# Reading an antibody interface with a BON domain-containing protein

A single tyrosine stands out at this site on the target, a BON domain-containing protein. It sits on a helix, in a surface that mixes leucines and a cysteine with arginines and acidic residues.

Target sequence: MMTHESGKDPRSASRSKDREDLAQCIEGYIERRASGRIRDLHVVCSEDKIILQGRSRTYHAKQLAQEAALDLTDGHSLLANQIVVC

The binder is an antibody Fv with heavy and light variable domains. Numbering runs sequentially along each chain.

Starting sequences: VH: EVQLVESGGGVVQPGGSLRLSCAASGFNFRHSIMHWVRQAPGKGLEWVSVITARSFEIYYADSVKGRFSISRDDSKNSLYLQMNSLRTEDTALYYCAKINPFASRDPSGRLTLSNVWGQGTTVTVSS VL: QSVLTQPPSASGTPGQRVTISCSGSSSNIGRSSINWYQQLPGTAPKLLIYSNNNRPSGVPDRFSGSKSGTSASLAISGLQSEDEADYYCAAYEGTFILVFGGGTKLTVL

Here is the predicted structure of the unmutated complex.
């Protein structure tokens, strides 16, 4: 079984699916870590950054979400925490 | 320099207990994801257990569940494996490892995967 | 014993291309990235390939990886005597449970 780059690149499609799987894992971990306190939580993973989206009533829950994402990325990825505290 | 040093291995009889330790340095241990992985003589790598940052989640291989207990002391930068009801098939070199599940970009922009192993500590379970 | 299946051995002569397969399931390789480790005798495993096909700094470009469905492959082109080692594939079940292949002993003839 092989993957290779041609037309619709199978390795490019595989990386896109891997980023979606990573985003789902980060969402799940944030949900557990913040005890469900991030409403409409959505994580977007690109090749070089991670974006956290959603709503929270507290800055503490927003901070927990950020720490969870950094734990999974060894603190290194560019992280945009767009969770709105309202 | 990231460094992991295991200790506490030894020779015990079946049914006995041992406590393994892993001293960590060179990174923020309390935010780390830490594993134990073992390798029986002449055999392959076998994952044993994981503990996530601040002990929020803990998982075990089925072969050790109920007998082994992973823990961490973040104030001492130390990881532990309490091994009870030891069996001959637990004989192995036990590695402490810092392994992240996902690659990330470091501050210079380079994609890396955290993957650091100690030298291992030997556990022998025999009559 | 091992969750992922690898051939127990592989061999080649210097300059040849060798591939090592790794077979898993939808619960691991089908849903997660795969990593490869090289283990030289008497040493801890060293990360060789991560996230299916990326090389850490210091790993020669003659090592490459691929993944398709529930299977993965490590390829070594231009085989050299120092490539003689044990090779393990690894993947995750879920986020944190790490599973390994049984290992492949590569002999350079």
């Amino acid at each position: 079984m092989m993957t290779h780059e041609s037309g619709k690149d199978p390795r490019s499609a595989s990386r896109s699916k891997d980023r979606e799987d990573l985003a789902q894992c980060i969402e799940g971990y944030i949900e557990r870590r913040a005890s469900g306190r991030i409403r409409d939580l959505h994580v977007v993973c690109s090749e070089d950054k991670i974006i956290l989206q959603g709503r929270s009533r507290t800055y503490h829950a927003k901070q927990l979400a950020q720490e969870a994402a950094l734990d999974l990325t060894d603190g290194h990825s560019l992280l945009a925490n767009q969770i709105v505290v309202c | 320099e990231v460094q992991l040093v295991e200790s506490g291995g030894g020779v015990v009889q079946p049914g006995g207990s041992l406590r393994l330790s892993c001293a960590a340095s060179g990174f923020n241990f309390r935010h780390s994801i830490m594993h134990w992985v073992r390798q029986a003589p002449g055999k392959g790598l076998e994952w044993v257990s994981v503990i996530t940052a601040r002990s929020f989640e803990i998982y075990y291989a089925d072969s050790v569940k109920g007998r082994f207990s992973i823990s961490r002391d973040d104030s001492k930068n130390s990881l532990y494996l309490q091994m009870n009801s030891l069996r001959t098939e637990d004989t192995a070199l036990y590695y402490c490892a810092k392994i992240n599940p996902f690659a990330s970009r470091d501050p210079s922009g380079r994609l890396t995967l955290s993957n650091v192993w100690g030298q291992g500590t030997t556990v022998t379970v025999s009559s | 014993q091992s969750v992922l299946t690898q051939p127990p051995s592989a061999s080649g002569t210097p300059g040849q291309r060798v591939t090592i397969s790794c077979s898993g399931s939808s619960s691991n390789i089908g849903r997660s990235s795969i990593n490869w480790y090289q283990q030289l005798p008497g040493t801890a495993p060293k990360l060789l390939i991560y996230s299916n096909n990326n090389r850490p700094s210091g790993v020669p470009d003659r090592f490459s990886g691929s993944k398709s469905g529930t299977s993965a492959s490590l390829a070594i082109s231009g085989l050299q005597s120092e490539d003689e080692a044990d090779y393990y594939c690894a993947a995750y079940e879920g986020t944190f449970i790490l599973v390994f292949g049984g290992g492949t002993k590569l002999t350079v003839l």

At the start, light Phe96 rests against target Tyr29 and Leu72, and heavy Phe102 against target Leu22 and Cys25. Salt bridges join heavy Glu57 to target Arg32 and heavy Lys98 to target Asp74. Each design is made from the best design so far and compared with it. All structures and outcomes here are computed, and none has been checked by experiment.

## Design 1

Q: What does the swap heavy A53G do in CDR-H2?

A: Predicted affinity rises. Heavy Ala53 lies against target Asp71, whereas glycine only grazes target Tyr29, Arg33 and Asp71. Its neighbour, heavy Arg54, gains a hydrogen bond to the backbone of target Glu67. Removing the methyl group may relieve crowding or let the loop bend more comfortably. The swap is carried forward.

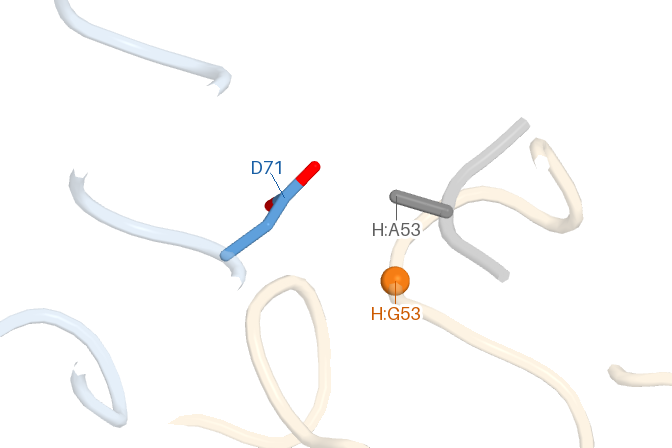
Heavy A53G is shown with the old side chain in gray, the new residue in orange and target Asp71 in blue. Only one of the repeated predictions is pictured each time, with dashes for its possible hydrogen bonds; a bond that most other predictions lack is treated as absent in the text.

## Design 2

Q: How does heavy G53I fare?

A: It ranks far worse. Glycine sits lightly beside target Tyr29, Arg33 and Asp71, but with isoleucine the antibody cannot be placed reliably. A branched side chain may need more room than the loop has. Heavy Gly53 stays.

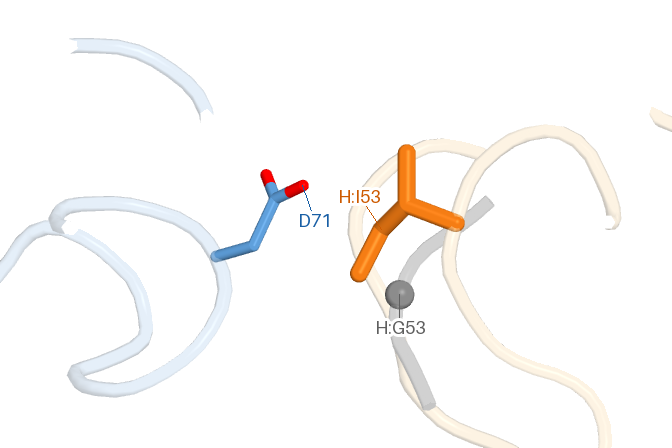
Heavy G53I is shown with target Asp71.

## Design 3

Q: What follows from heavy G53R together with light N52Y in CDR-L2?

A: The predicted effect is strongly negative. Heavy Gly53 and light Asn52 make only faint contact beforehand, the latter with target Ser14, and afterwards the arrangement of the complex is uncertain. Both swaps add bulk, but their effects cannot be separated, and neither is kept.

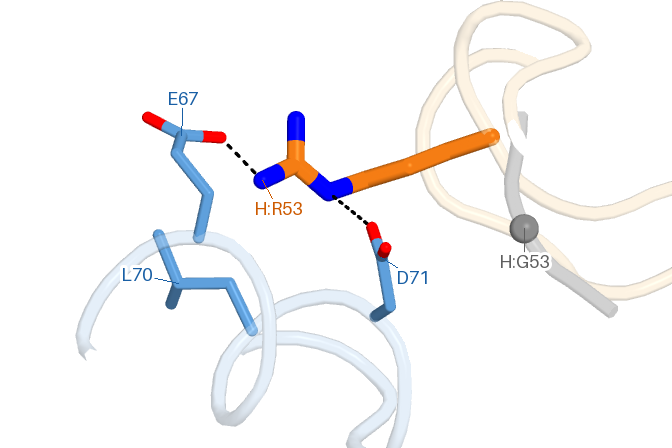
Heavy G53R appears with target Glu67, Leu70 and Asp71.

## Design 4

Q: What happens when light N52R is paired with light F96Y in CDR-L3?

A: Predicted affinity falls sharply. Light Phe96 touches target Tyr29 and Leu72, while the tyrosine retains only Leu72. Light Arg52 finds no lasting partner, and light Asn53 loses contact with target Arg11. The added hydroxyl may suit a nonpolar patch poorly, though either swap could be responsible. Both are dropped.

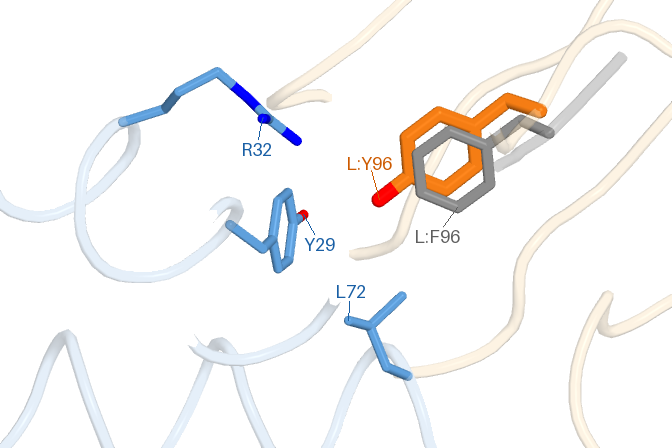
Light F96Y is drawn with target Tyr29, Arg32 and Leu72.

## Design 5

Q: What is the effect of heavy R30G in CDR-H1?

A: Predicted affinity is about unchanged. Heavy Arg30 gives up its salt bridge with target Glu67, and the glycine just brushes target Asp71. Heavy Arg54 also loses its hydrogen bond to the Glu67 backbone, while heavy Arg105 gains a salt bridge with target Glu47. The changes may cancel, or these contacts may count for little. The swap is not kept.

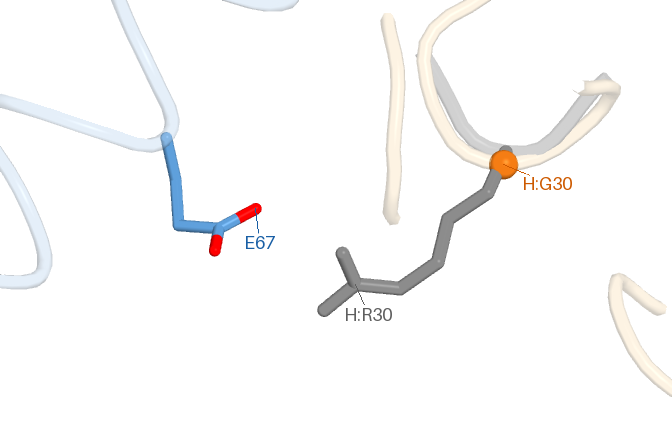
Heavy R30G is shown with target Glu67.

## Design 6

Q: Where does heavy G53K rank?

A: It ranks far worse and is discarded. The glancing contacts of glycine give way to a complex with no dependable geometry. Lysine could in principle pair with target Asp71, but its size probably matters more here than its charge.

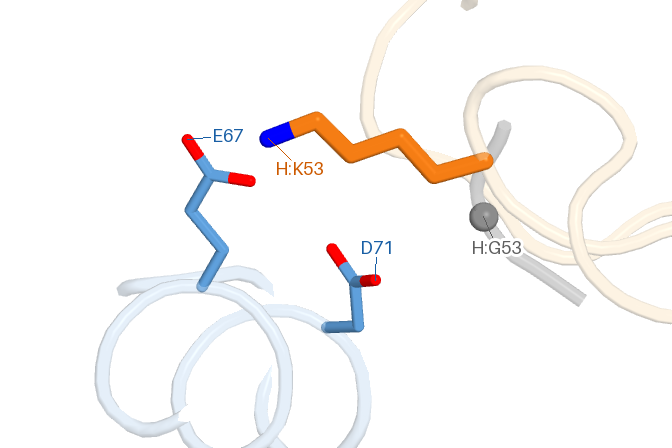
Heavy G53K appears with target Glu67 and Asp71.

## Design 7

Q: What do heavy E57N in CDR-H2 and light S33T in CDR-L1 do together?

A: They are predicted to impair binding severely. Beforehand, heavy Glu57 lies against target Tyr29 and forms a salt bridge with target Arg32, while light Ser33 hydrogen-bonds to target Asp18. Afterwards, no reliable placement emerges. Asparagine lacks the charge for that bridge and threonine adds a methyl group beside a polar contact, so either could contribute. Neither is kept.

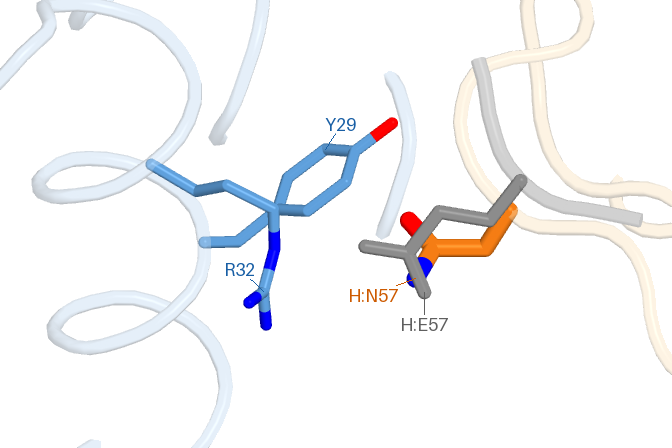
Heavy E57N is drawn with target Tyr29 and Arg32.

## Design 8

Q: How does the complex respond to heavy G53H?

A: The swap is predicted to destabilize it greatly. Histidine presses against target Asp71, which glycine only skims. Heavy Arg54 loses its salt bridge with that aspartate and its hydrogen bond to the target Glu67 backbone. The ring appears to gain contact by disturbing its neighbour, and glycine is retained.

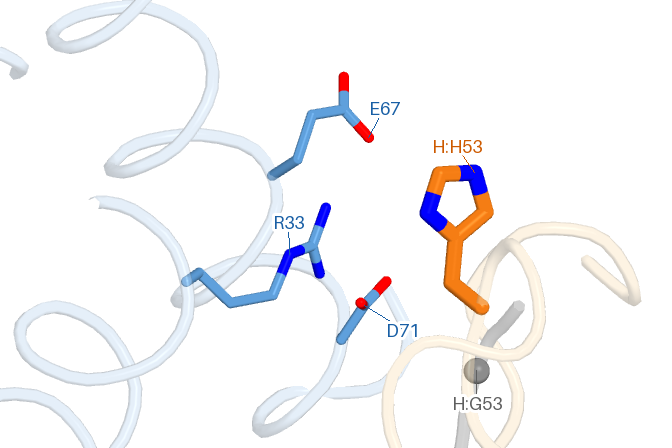
Heavy G53H is shown with target Arg33, Glu67 and Asp71.

## Design 9

Q: What does light F96W do?

A: Predicted affinity falls steeply. Tryptophan meets target Tyr29 and Leu72 as phenylalanine does, and heavy Arg54 loses its hydrogen bond to the target Glu67 backbone. That bond also disappears in design 5 without penalty, so the contacts do not explain the fall. The larger ring may simply fit less well. Light Phe96 stays.

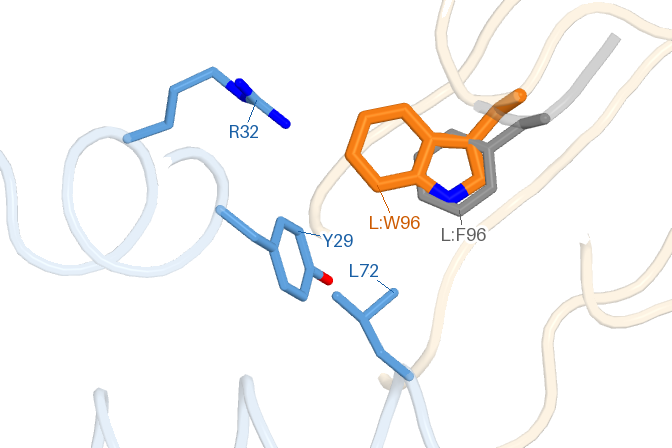
Light F96W appears with target Tyr29, Arg32 and Leu72.

## Design 10

Q: What comes of heavy G53F?

A: The predicted effect is strongly negative, and the swap is dropped. The modelled complex is too uncertain to show new contacts. A phenyl ring probably cannot fit where glycine already skims target Tyr29, Arg33 and Asp71.

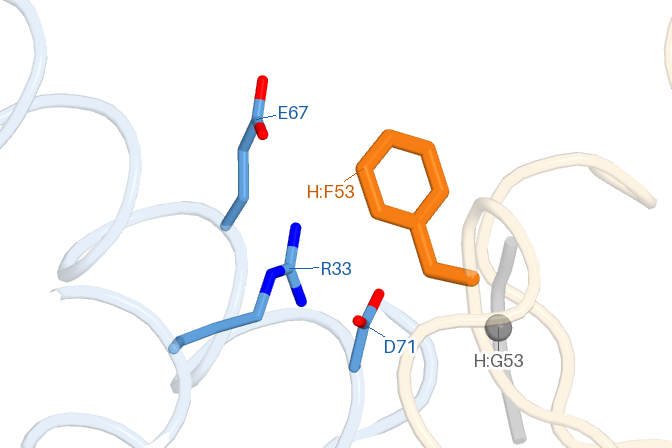
Heavy G53F is drawn with target Arg33, Glu67 and Asp71.

## Design 11

Q: How does light N52K compare with the best design so far?

A: It ranks about the same. Lysine, like asparagine, hardly reaches target Ser14. Light Ser33 and Ser51 lose their hydrogen bonds to target Asp18, while heavy Arg54 no longer sits near the like-charged target Arg33. Less repulsion may offset the lost bonds. Light Asn52 is retained.

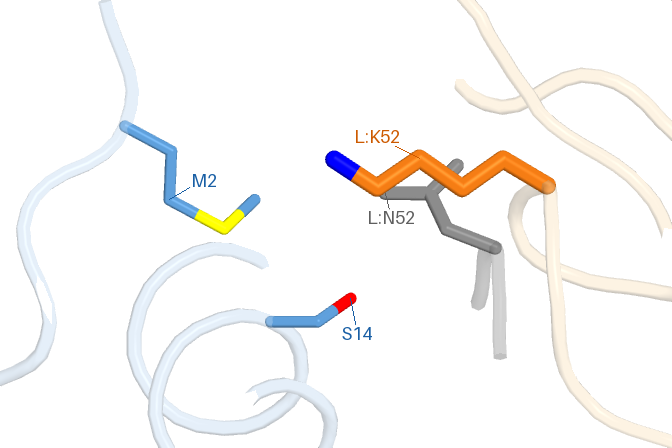
Light N52K is shown with target Met2 and Ser14.

## Design 12

Q: What happens with heavy G53N?

A: It is predicted to impair binding greatly. Asparagine makes fuller contact with target Asp71 than glycine does, but heavy Arg54 loses its salt bridges with target Glu67 and Asp71 and its bond to the Glu67 backbone. Heavy Ser104 gains a hydrogen bond to the target Thr73 backbone. Even a modest polar side chain seems too much for this spot, and glycine stays.

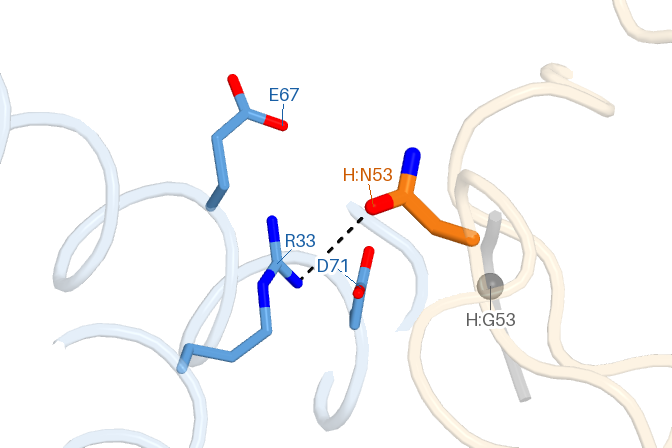
Heavy G53N appears with target Arg33, Glu67 and Asp71.

## Design 13

Q: What results from heavy G53A combined with light N53K in CDR-L2?

A: The pair ranks worse and is not kept. Heavy Ala53 again rests on target Asp71. Light Asn53 hydrogen-bonds to target Ser14 and the Pro10 backbone; lysine loses those bonds, keeps the contact with target Arg11 and brings positive charge near target Arg15.

Elsewhere, heavy Arg54 loses its bond to the target Glu67 backbone, heavy Phe102 leaves target Asp21, and light Ser51 loses its bond to target Asp18. Design 1 suggests that alanine accounts for some of the decline, and repulsion may add to it.

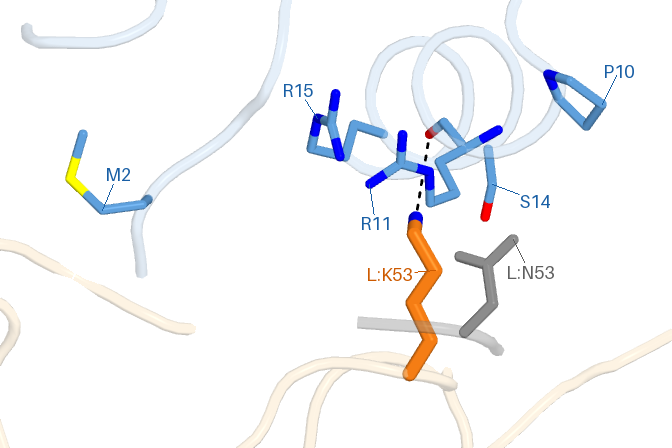
Light N53K is drawn with target Met2, Pro10, Arg11, Ser14 and Arg15.

## Design 14

Q: What does heavy S32R do in CDR-H1?

A: Predicted affinity falls. Serine scarcely meets target Asp74, whereas arginine lies against it, forms a salt bridge and bonds to its backbone. Heavy Ser104 and Arg105 also gain contacts with target Thr73 and Glu47, respectively. However, heavy Arg30 loses its salt bridge with target Glu67, and heavy His31 leaves target Leu70. Accommodating the arginine may cost this loop more than the new contacts return. The swap is dropped.

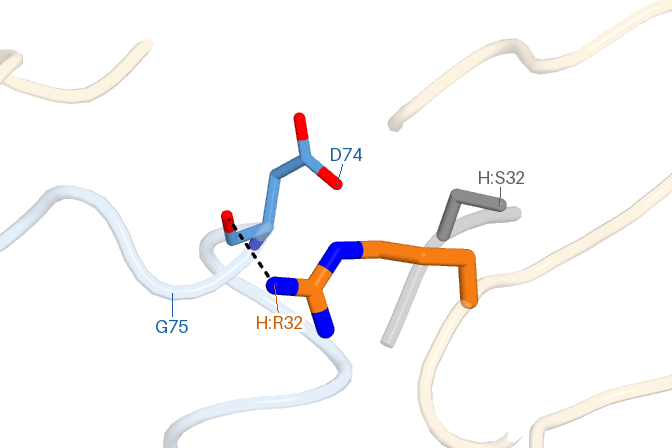
Heavy S32R is shown with target Asp74 and Gly75.

## Design 15

Q: How does heavy T52V in CDR-H2 affect the complex?

A: It is predicted to destabilize it. Heavy Thr52 hydrogen-bonds to target Tyr29. Valine, similar in shape but without a hydroxyl, meets target Asp71 instead, and the antibody shifts. Heavy Ser55 now bonds to target Tyr29 and touches Arg33. Heavy Arg54 moves away from target Arg33, loses its bond to the Glu67 backbone and trades its Asp71 salt bridge for a hydrogen bond from its own backbone. The threonine hydroxyl probably helps position the loop, and heavy Thr52 stays.

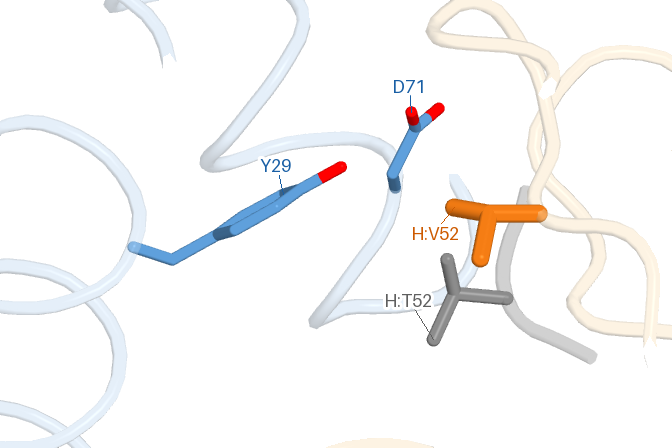
Heavy T52V appears with target Tyr29 and Asp71.

## Design 16

Q: What is the effect of heavy S104L in CDR-H3?

A: It is predicted to improve binding. Serine only brushes target Thr73 and Asp74, while leucine settles against target Leu22 and Thr73, plausibly covering nonpolar surface that serine cannot reach. Heavy Pro107 gains contact with target Leu78, and light Asn54 bonds to the target Arg11 backbone, although heavy Arg105 now lies near the like-charged target Arg15. The swap is carried forward.

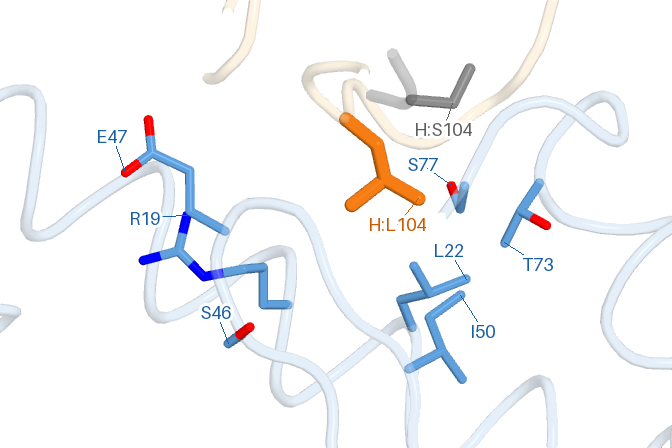
Heavy S104L is drawn with target Arg19, Leu22, Ser46, Glu47, Ile50, Thr73 and Ser77.

## Design 17

Q: What do heavy R54A in CDR-H2 and heavy R105Y in CDR-H3 do together?

A: The predicted effect is positive. Heavy Arg54 forms salt bridges with target Glu67 and Asp71 but sits near target Arg33; alanine only grazes Arg33 and Asp71. Heavy Arg105 pairs with target Glu47 but sits near target Arg15; tyrosine lies against Arg15 without that repulsion.

The backbone of heavy Gly109 also gains a hydrogen bond to target Arg15. Light Ser33 loses its bond to target Asp18, and light Asn53 leaves target Arg11 and Ser14. Relief of repulsion may outweigh the lost contacts, though neither swap can be credited alone. Both are carried forward.

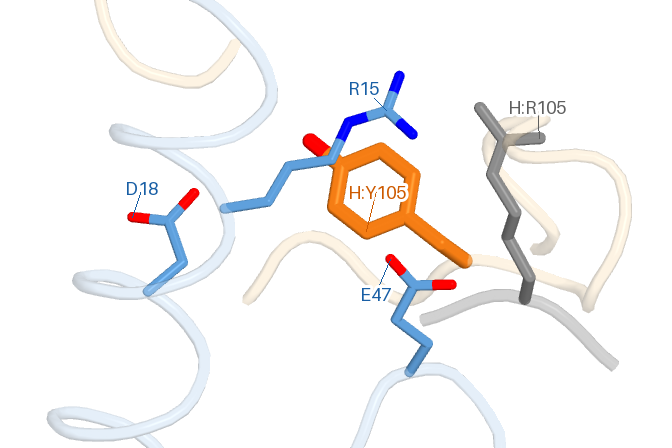
Heavy R105Y is shown with target Arg15, Asp18 and Glu47.

## Design 18

Q: How does light N54E in CDR-L2 fare?

A: Predicted affinity holds about level. Asparagine and glutamate both rest against target Arg11, and no salt bridge appears despite the opposite charges. The added charge seems to offer little here, and the swap is not kept.

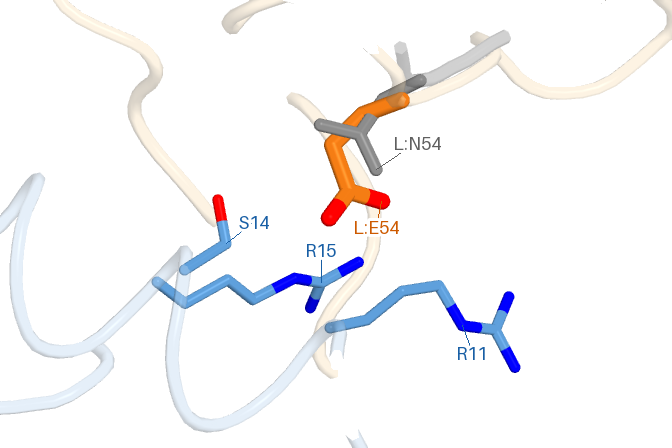
Light N54E appears with target Arg11, Ser14 and Arg15.

## The best design overall

Design 17 is the best of the series, carrying heavy A53G, R54A, S104L and R105Y. It ranks far better than the start, and its interface is predicted with confidence.

Final sequences: VH: EVQLVESGGGVVQPGGSLRLSCAASGFNFRHSIMHWVRQAPGKGLEWVSVITGASFEIYYADSVKGRFSISRDDSKNSLYLQMNSLRTEDTALYYCAKINPFALYDPSGRLTLSNVWGQGTTVTVSS VL: QSVLTQPPSASGTPGQRVTISCSGSSSNIGRSSINWYQQLPGTAPKLLIYSNNNRPSGVPDRFSGSKSGTSASLAISGLQSEDEADYYCAAYEGTFILVFGGGTKLTVL

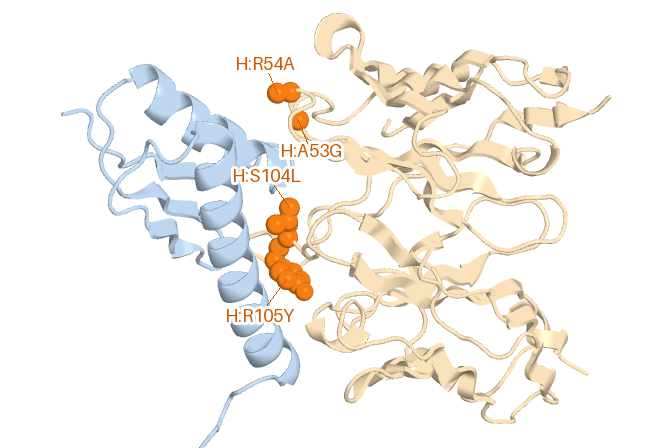
The whole final complex is shown with the target in pale blue, the binder in pale orange and the side chains that differ from the start as orange spheres.

## What the target wants from a binder

Around target Tyr29, the predictions favor phenylalanine at light 96 over the larger tryptophan, and a hydrogen-bonding threonine at heavy 52 over valine. Heavy Phe56 and Glu57 complete this patch, the latter pairing with target Arg32, although neither is varied alone. Beside target Asp71, heavy 53 does best as glycine, and every design with a side chain larger than alanine there ranks far worse.

In CDR-H3, the predictions favor a nonpolar leucine at heavy 104, which finally lies against target Thr73 and Asp74. They also favor the uncharged pair heavy Ala54 and Tyr105 near target Arg33 and Arg15. Heavy Phe102 covers target Leu22 and Cys25, while heavy His31 bonds to target Asp71 and heavy Lys98 and Asn100 engage target Asp74. These last roles rest on modelled contacts alone.

The predictions argue against adding bulk at heavy 53 or light 96, removing the hydroxyl at heavy 52, putting arginine at heavy 32 and, more tentatively, placing positive charge beside the target's arginines. On this surface, they tend to favor a comfortable fit over an extra salt bridge.